# Substitutions in a nanobody against a DUF2007 domain-containing protein

The starting design was a nanobody (VHH) modelled against a DUF2007 domain-containing protein from Eubacteriales, on a site made of helix, strand and loop residues.

Target sequence: MALKEKALRRLGEKLTAANIPFAAGGEWLRCQLGQFAVYHTFDIVVSSADAARADKVLTKLGMRQEQPAPDGVFRCHYHFDGADVTLLAADVALETSGSAVVLGTSIPLLTESAWDAVAQLLQ

Starting nanobody: QVQLQESGGGLVQAGGSLRLSCKASGITFDDYLMTWYRQAPGKERELVALIFTGGFTHTVDSVKGRFTISRDNVQNTVYLEMNNLKPEDTAVYYCNADLFPPDGDYWGQGTQVTVSS

Structure prediction before any mutation:
Amino acid sequence: MALKEKALRRLGEKLTAANIPFAAGGEWLRCQLGQFAVYHTFDIVVSSADAARADKVLTKLGMRQEQPAPDGVFRCHYHFDGADVTLLAADVALETSGSAVVLGTSIPLLTESAWDAVAQLLQ
Amino acid sequence: QVQLQESGGGLVQAGGSLRLSCKASGITFDDYLMTWYRQAPGKERELVALIFTGGFTHTVDSVKGRFTISRDNVQNTVYLEMNNLKPEDTAVYYCNADLFPPDGDYWGQGTQVTVSS
């Protein structure tokens, strides 16, 4: 299956150009760690302070739909270039361990502990 | 036609409280991001607090714990409750709306808040 690499490259380029710190989480992160073989969505995490700026960037890329989320979490879905992307924003530290290079664009990867903290807020 | 009207500003003593309102009219969409900004004389306009349709809020550190943003979707009104006001909070406060789907953003005329020492 195509990994929607053009969509991921485009997303990474736009967030980087806007100087918005971000990192990948969710299923795609687990794939990069060798824990999952496939993913269906691409999860991006930013801090609460950057939620509006990140949303504005992603809204320009494709169709937008805000999703229900627990208190203190912003969750929004976007569809563009055949990919499903989820933006998550919360008061969390974006601790990263390395990055994945997608068509020449660097995508920072959350540490597992940082992703676990975000996932716990989603419960 | 979309219009935003701020109200609730005024003169208050330091330590006092005010509640600002921003009423939106002419909206045919249910979904928009509401943001309060402020601008003091001789300074750049700065973000204060924001609220998404789903209720997610963010408040900047300088007013966190003192200011609370909230939303009444029935009245199409966003509020800024300001407590423990300080002279440095003196500014014109503006509300801003970004609509979804996007068709630009909208601004109110502003409401003056003056905090005396």

Residues are numbered sequentially along each chain, not by an antibody scheme. All structures were computed, so every effect on binding described here is a prediction, not a measurement.

The binder's CDR2 loop supplied much of the contact. Its Phe52 lay against target Ala51, Ala52, Asp55 and Phe74; its Phe56 covered target Ser48, Ala51, Gly72, Val73 and Phe74; and its His58 rested on target Ser48 and Ala49. The backbone of binder Gly54 hydrogen-bonded to target Glu66.

In CDR1, Asp31 formed a salt bridge with target Arg64 while sitting near the similarly charged Glu66. In CDR3, Phe100 met target Arg64, and Pro102 met target Thr59.

Each trial was built on, and compared with, the best design so far, called the reference.

## Trial 1: Phe52Asn and Phe56Ile

With Phe52Asn and Phe56Ile together, the modelled interface deteriorated sharply. Both binder rings had touched target Phe74 and the small residues around it, and without them the nanobody could not be placed reliably. Lost aromatic packing is a likely cause, though the two effects cannot be separated.

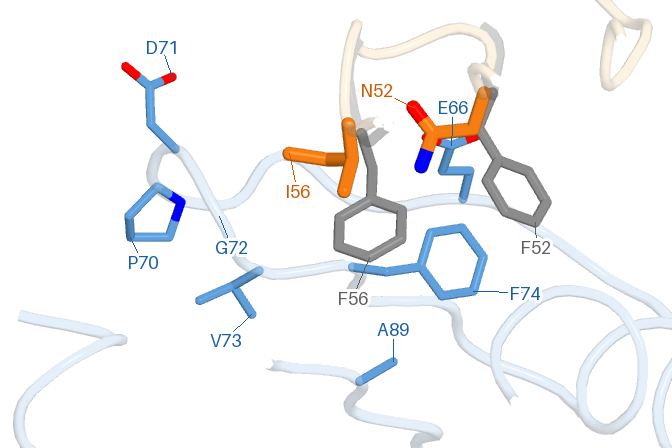
Phe52Asn and Phe56Ile laid onto the reference pose, with old side chains gray, new ones orange and target residues, including Gly72, Val73 and Phe74, blue. In every panel, a dashed line is a polar contact in that particular model; only those that persist from model to model count as bonds in the text.

## Trial 2: His58Leu

His58Leu made the modelled interface deteriorate greatly, leaving no dependable pose. The histidine had rested on target Ser48 and Ala49, a patch that may suit a flat, polar ring better than a branched hydrocarbon.

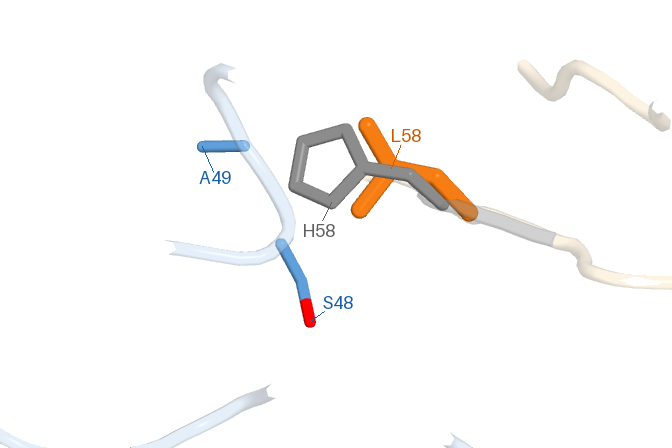
His58Leu beside target Ser48 and Ala49.

## Trial 3: Asp31Asn and Leu50Ala

The modelled interface deteriorated severely under Asp31Asn and Leu50Ala, and the binder's placement became uncertain. Neutral asparagine would ease repulsion from target Glu66 but forfeit the salt bridge to target Arg64. Binder Leu50 had only grazed target Ala52, yet might have supported CDR2. Either substitution could be responsible.

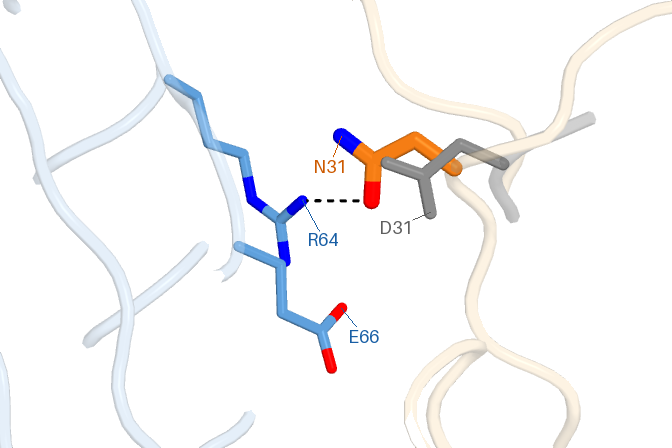
Asp31Asn with target Arg64 and Glu66.

## Trial 4: Phe52Asp and Thr53Ser

Pairing Phe52Asp with Thr53Ser caused a large deterioration in the modelled interface. No trustworthy pose emerged, but aspartate would put a negative charge where the ring had met target Asp55 and Phe74, probably a poor match. Binder Thr53 had only brushed target Glu66, and its share is unknown.

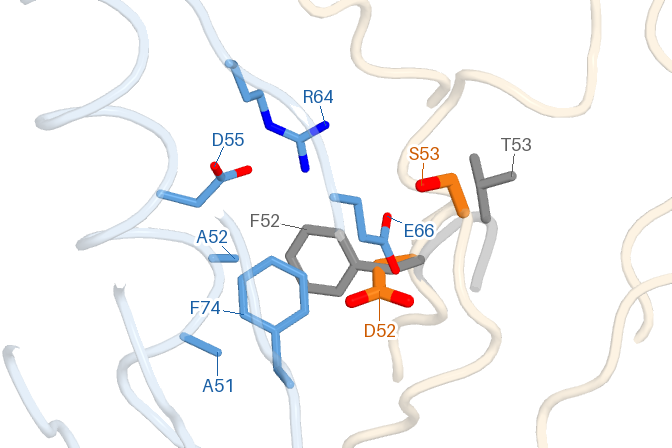
Phe52Asp and Thr53Ser overlaid on the reference pose near target Asp55, Glu66 and Phe74.

## Trial 5: Asp98Phe

Asp98Phe improved the modelled interface. The aspartate had scarcely reached target Lys56, whereas phenylalanine lay against it. Lysine carries a long hydrocarbon stem beneath its charge, which may explain why a ring served better than an opposite charge making little contact.

Binder Phe100 also gained contact with target Asp55, while binder Phe56 lost target Ala51. This variant became the reference.

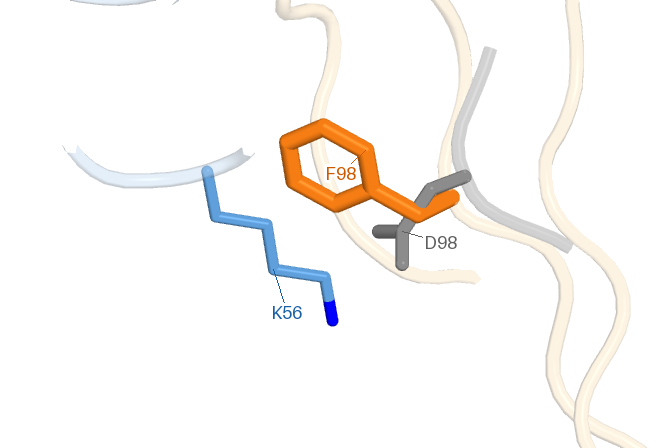
Asp98Phe next to target Lys56.

## Trial 6: Phe52Val

After Phe52Val, the modelled interface deteriorated sharply, with no reliable pose. Valine is hydrophobic but short, and presumably could not span target Ala51, Ala52, Asp55 and Phe74 as the ring had.

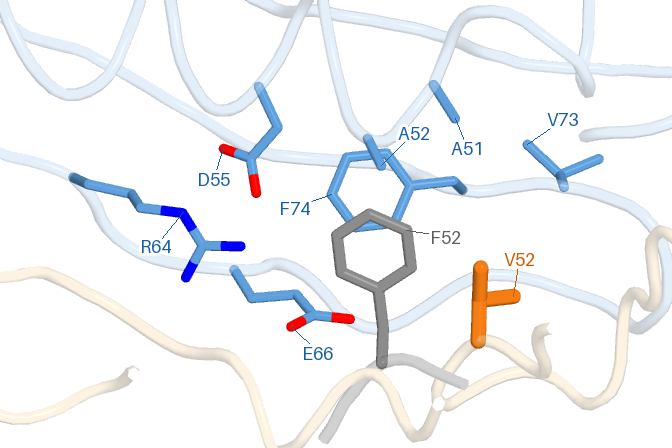
Phe52Val among target residues including Ala51, Ala52, Asp55 and Phe74.

## Trial 7: His58Ser

His58Ser brought a severe deterioration of the modelled interface and left the pose unresolved. Serine kept polarity but gave up the ring that had met target Ser48 and Ala49. Together with the leucine result, this suggested that neither polarity nor bulk alone could replace histidine.

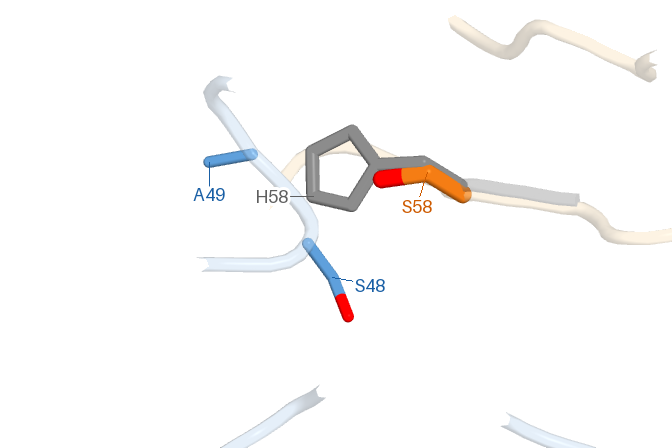
His58Ser superimposed on the reference pose by target Ser48 and Ala49.

## Trial 8: Phe52Leu and Thr53Arg

When Phe52Leu and Thr53Arg were combined, the modelled interface deteriorated greatly. Arginine might in principle pair with nearby target Glu66, but there was no convincing pose to show it. Losing the flat ring against target Phe74, crowding the loop with arginine, or both could explain the result.

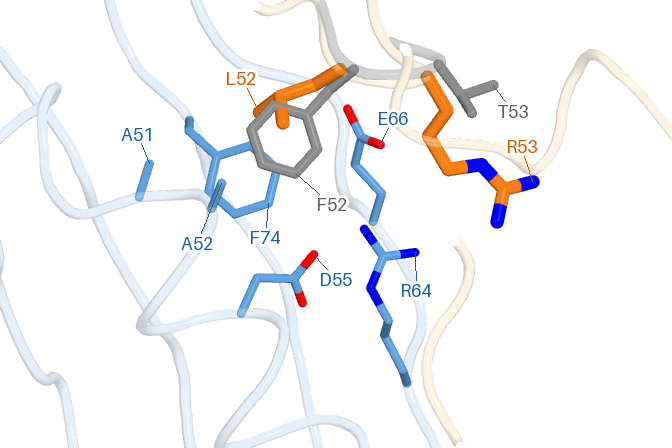
Phe52Leu and Thr53Arg laid onto the reference pose near target Asp55, Glu66 and Phe74.

## Trial 9: Phe56Asp

The modelled interface deteriorated steeply with Phe56Asp, and the binder could not be positioned with confidence. The ring had covered target Ser48, Gly72, Val73 and Phe74. This largely nonpolar surface would probably offer a carboxylate little compensation for shedding its water.

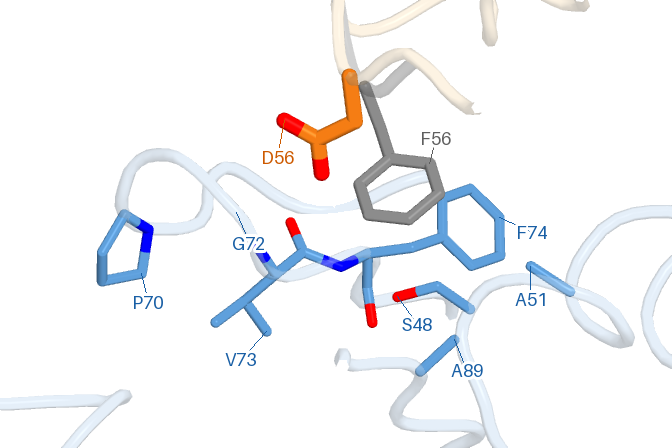
Phe56Asp overlaid on the reference pose beside target Ser48, Gly72, Val73 and Phe74.

## Trial 10: Phe98Leu

With Phe98Leu, the modelled interface deteriorated. Leucine still touched target Lys56, but binder Phe100 lost its contact with target Asp55. A salt bridge appeared between binder Lys64 and target Asp91 without making up the difference. The larger ring at position 98 may have helped to position its CDR3 neighbour, and it was retained.

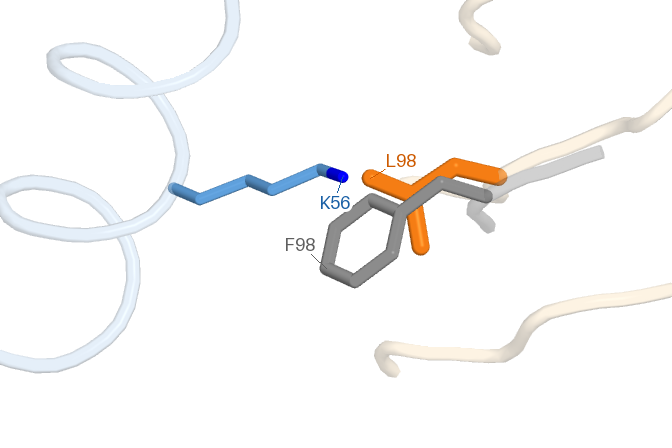
Phe98Leu beside target Lys56.

## Trial 11: Phe100Tyr

The modelled interface improved with Phe100Tyr. Tyrosine preserved the ring's contacts with target Asp55, Thr59 and Arg64 and added a hydrogen bond to Asp55. The likely lesson is that a well-seated phenylalanine beside a carboxylate can gain a donor hydroxyl without sacrificing packing.

Elsewhere, binder Lys64 formed a salt bridge with target Asp91, and binder Phe98 reached target Thr59. The new reference carried Asp98Phe and Phe100Tyr.

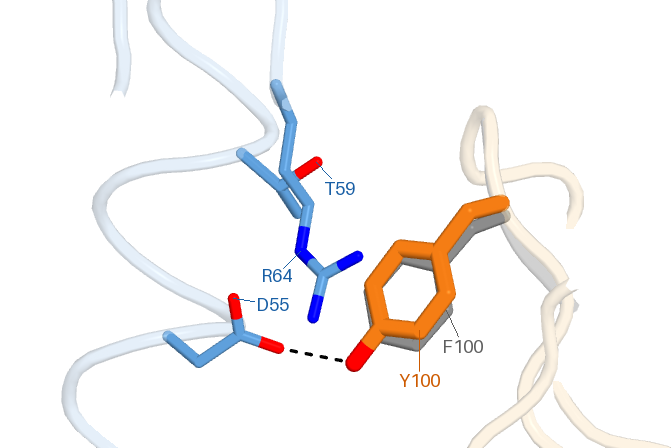
Phe100Tyr with target Asp55, Thr59 and Arg64.

## Trial 12: Phe29Ser and Gly54Arg

Together, Phe29Ser and Gly54Arg improved the modelled interface. Arginine kept glycine's backbone hydrogen bond to target Glu66, added one to that residue's own backbone, and stretched along target Glu66, Gln67 and Pro68. The backbone of binder Thr53 also bonded to Glu66, while binder Phe98 lost target Thr59.

Binder position 29 made no persistent target contact before or after. The contacts therefore point toward arginine, but no variant isolated it. Both substitutions entered the reference.

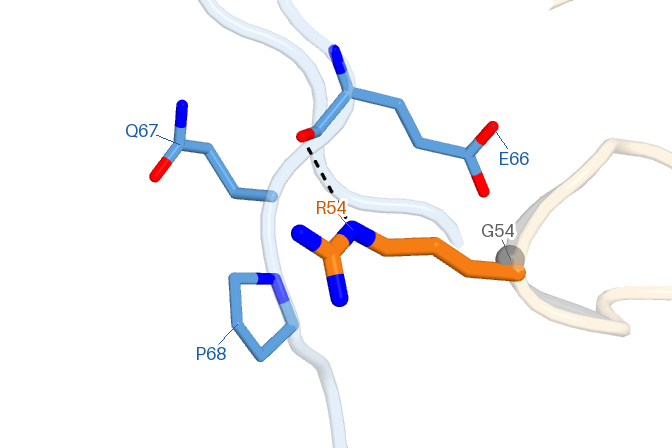
Gly54Arg alongside target Glu66, Gln67 and Pro68.

## Trial 13: Tyr100Gln

Tyr100Gln made the modelled interface deteriorate sharply. Glutamine touched target Thr59 but lost the hydrogen bond to target Asp55 and the packing against Asp55 and Arg64. Binder Pro102 also left Thr59, although binder Leu33 gained target Ala52. A polar group without the ring was apparently insufficient.

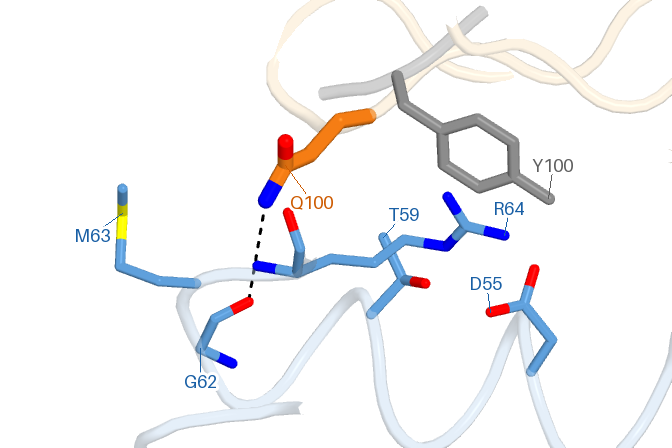
Tyr100Gln near target residues including Asp55, Thr59 and Arg64.

## Trial 14: Pro102Val

Pro102Val left the modelled interface essentially unchanged. Valine sat against target Thr59 as proline had, suggesting that this contact did not depend on proline's constrained backbone. The reference kept proline.

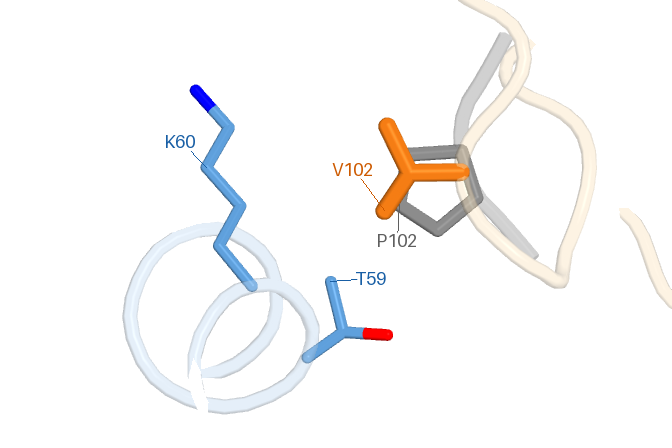
Pro102Val by target Thr59 and Lys60.

## Trial 15: Arg54His

Under Arg54His, the modelled interface deteriorated. Histidine kept the binder's backbone hydrogen bond and the packing along target Glu66, Gln67 and Pro68, but bonded to the side chain of Glu66 in place of its backbone. Binder Tyr100 gained a hydrogen bond to target Arg64, and binder Pro102 lost target Thr59.

These exchanges do not clearly explain the outcome. Arginine's positive charge may suit the acidic Glu66 better than a mostly neutral histidine does.

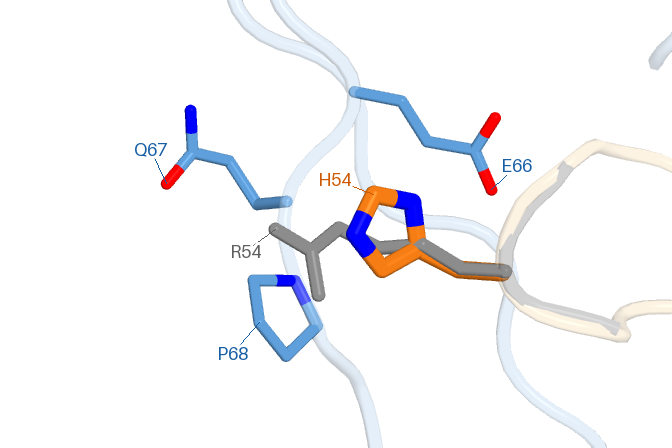
Arg54His with target Glu66, Gln67 and Pro68.

## Trial 16: Phe52Met

Phe52Met led the modelled interface to deteriorate. Methionine held on to target Ala52, Asp55 and Phe74 but missed Ala51, while binder Phe98 regained target Thr59. A long, flexible side chain seemed to replace the ring only in part. The setback was smaller than with valine, though the reference differed.

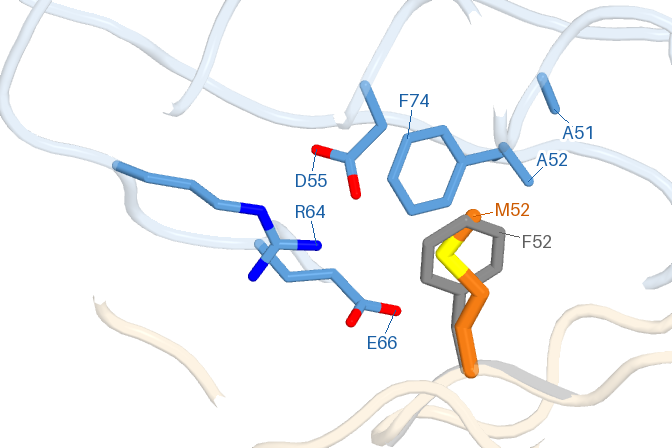
Phe52Met amid target Ala51, Ala52, Asp55 and Phe74.

## Trial 17: Pro102Ile

The modelled interface held roughly steady with Pro102Ile. Isoleucine maintained the contact with target Thr59 and extended to target Lys60, showing that added contact need not bring a predicted benefit. Proline again stayed.

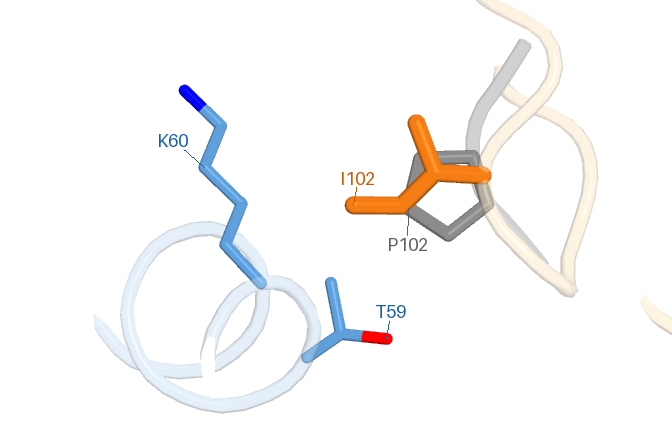
Pro102Ile next to target Thr59 and Lys60.

## Trial 18: Thr53Val and Phe56Ile

Combining Thr53Val with Phe56Ile made the modelled interface deteriorate severely. Isoleucine retained target Val73 and Phe74 but no longer reached Ser48 or Gly72. Valine only skimmed target Glu66, and binder positions 53 and 54 both lost their backbone hydrogen bonds to it. Reduced coverage and a shifted loop may both have mattered, but neither substitution was tested alone.

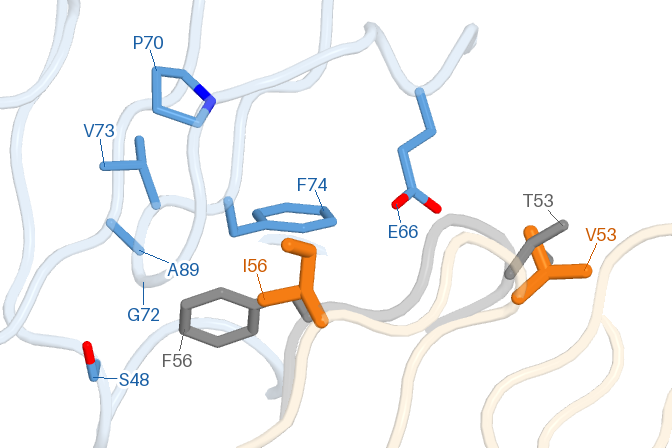
Thr53Val and Phe56Ile with target Ser48, Glu66, Gly72, Val73 and Phe74.

## Trial 19: Tyr100Leu

Tyr100Leu produced a large deterioration in the modelled interface. Leucine stayed against target Arg64 but lost target Thr59 and Asp55, including the hydrogen bond. Binder Phe98 and Pro101 met Thr59 as binder Pro102 left it, and binder Leu33 touched target Ala52. As with glutamine, the rearranged contacts apparently could not replace a hydroxyl-bearing ring.

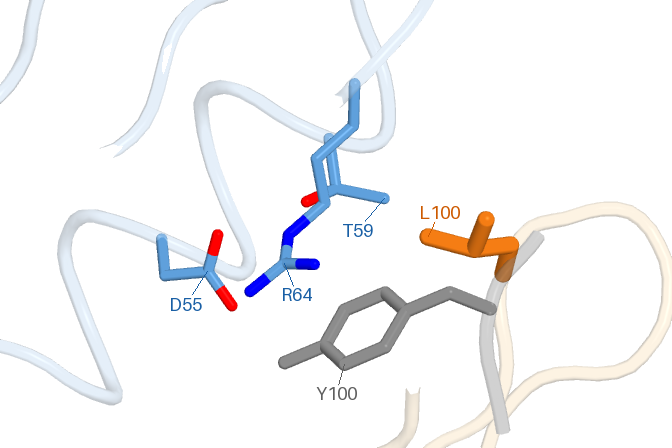
Tyr100Leu beside target Asp55, Thr59 and Arg64.

## The final design

The best design was the reference from trial 12, carrying Phe29Ser, Gly54Arg, Asp98Phe and Phe100Tyr. Its modelled interface was greatly improved over the start and was predicted with confidence.

Final nanobody: QVQLQESGGGLVQAGGSLRLSCKASGITSDDYLMTWYRQAPGKERELVALIFTRGFTHTVDSVKGRFTISRDNVQNTVYLEMNNLKPEDTAVYYCNAFLYPPDGDYWGQGTQVTVSS

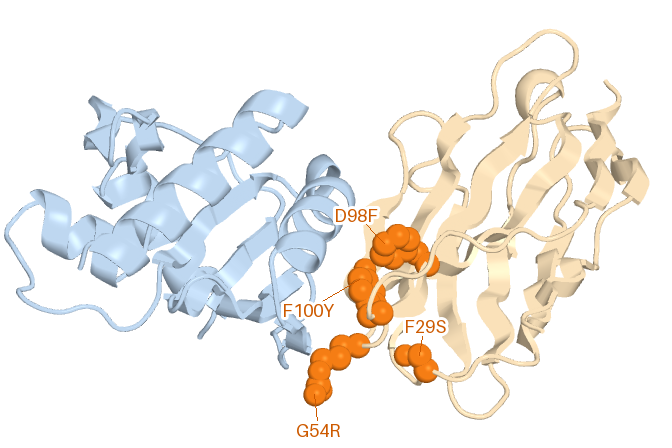
The final complex, with the target pale blue, the binder pale orange and side chains that differ from the start as orange spheres.

## What this target wants from a binder

The predictions favor an interface carried by rings. In CDR2, these are Phe52 and Phe56 around target Phe74, and His58 against target Ser48 and Ala49. In CDR3, they are phenylalanine at position 98 against target Lys56, and tyrosine at 100, which spans target Asp55, Thr59 and Arg64 while hydrogen-bonding to Asp55.

Near target Glu66, the models favor preserving the backbone hydrogen bonds from binder positions 53 and 54. Arginine is preferred to histidine at 54, though its gain over glycine was seen only alongside Phe29Ser. Keeping binder Asp31 opposite target Arg64 seems prudent, although it was never changed alone. Binder position 102 is more permissive, accepting proline, valine or isoleucine.

The predictions argue against trading any of the interface rings for aliphatic side chains, putting smaller polar residues at binder positions 58 or 100, or placing acidic residues at 52 or 56. On this surface, ring shape and reach appear to matter more than hydrophobicity alone.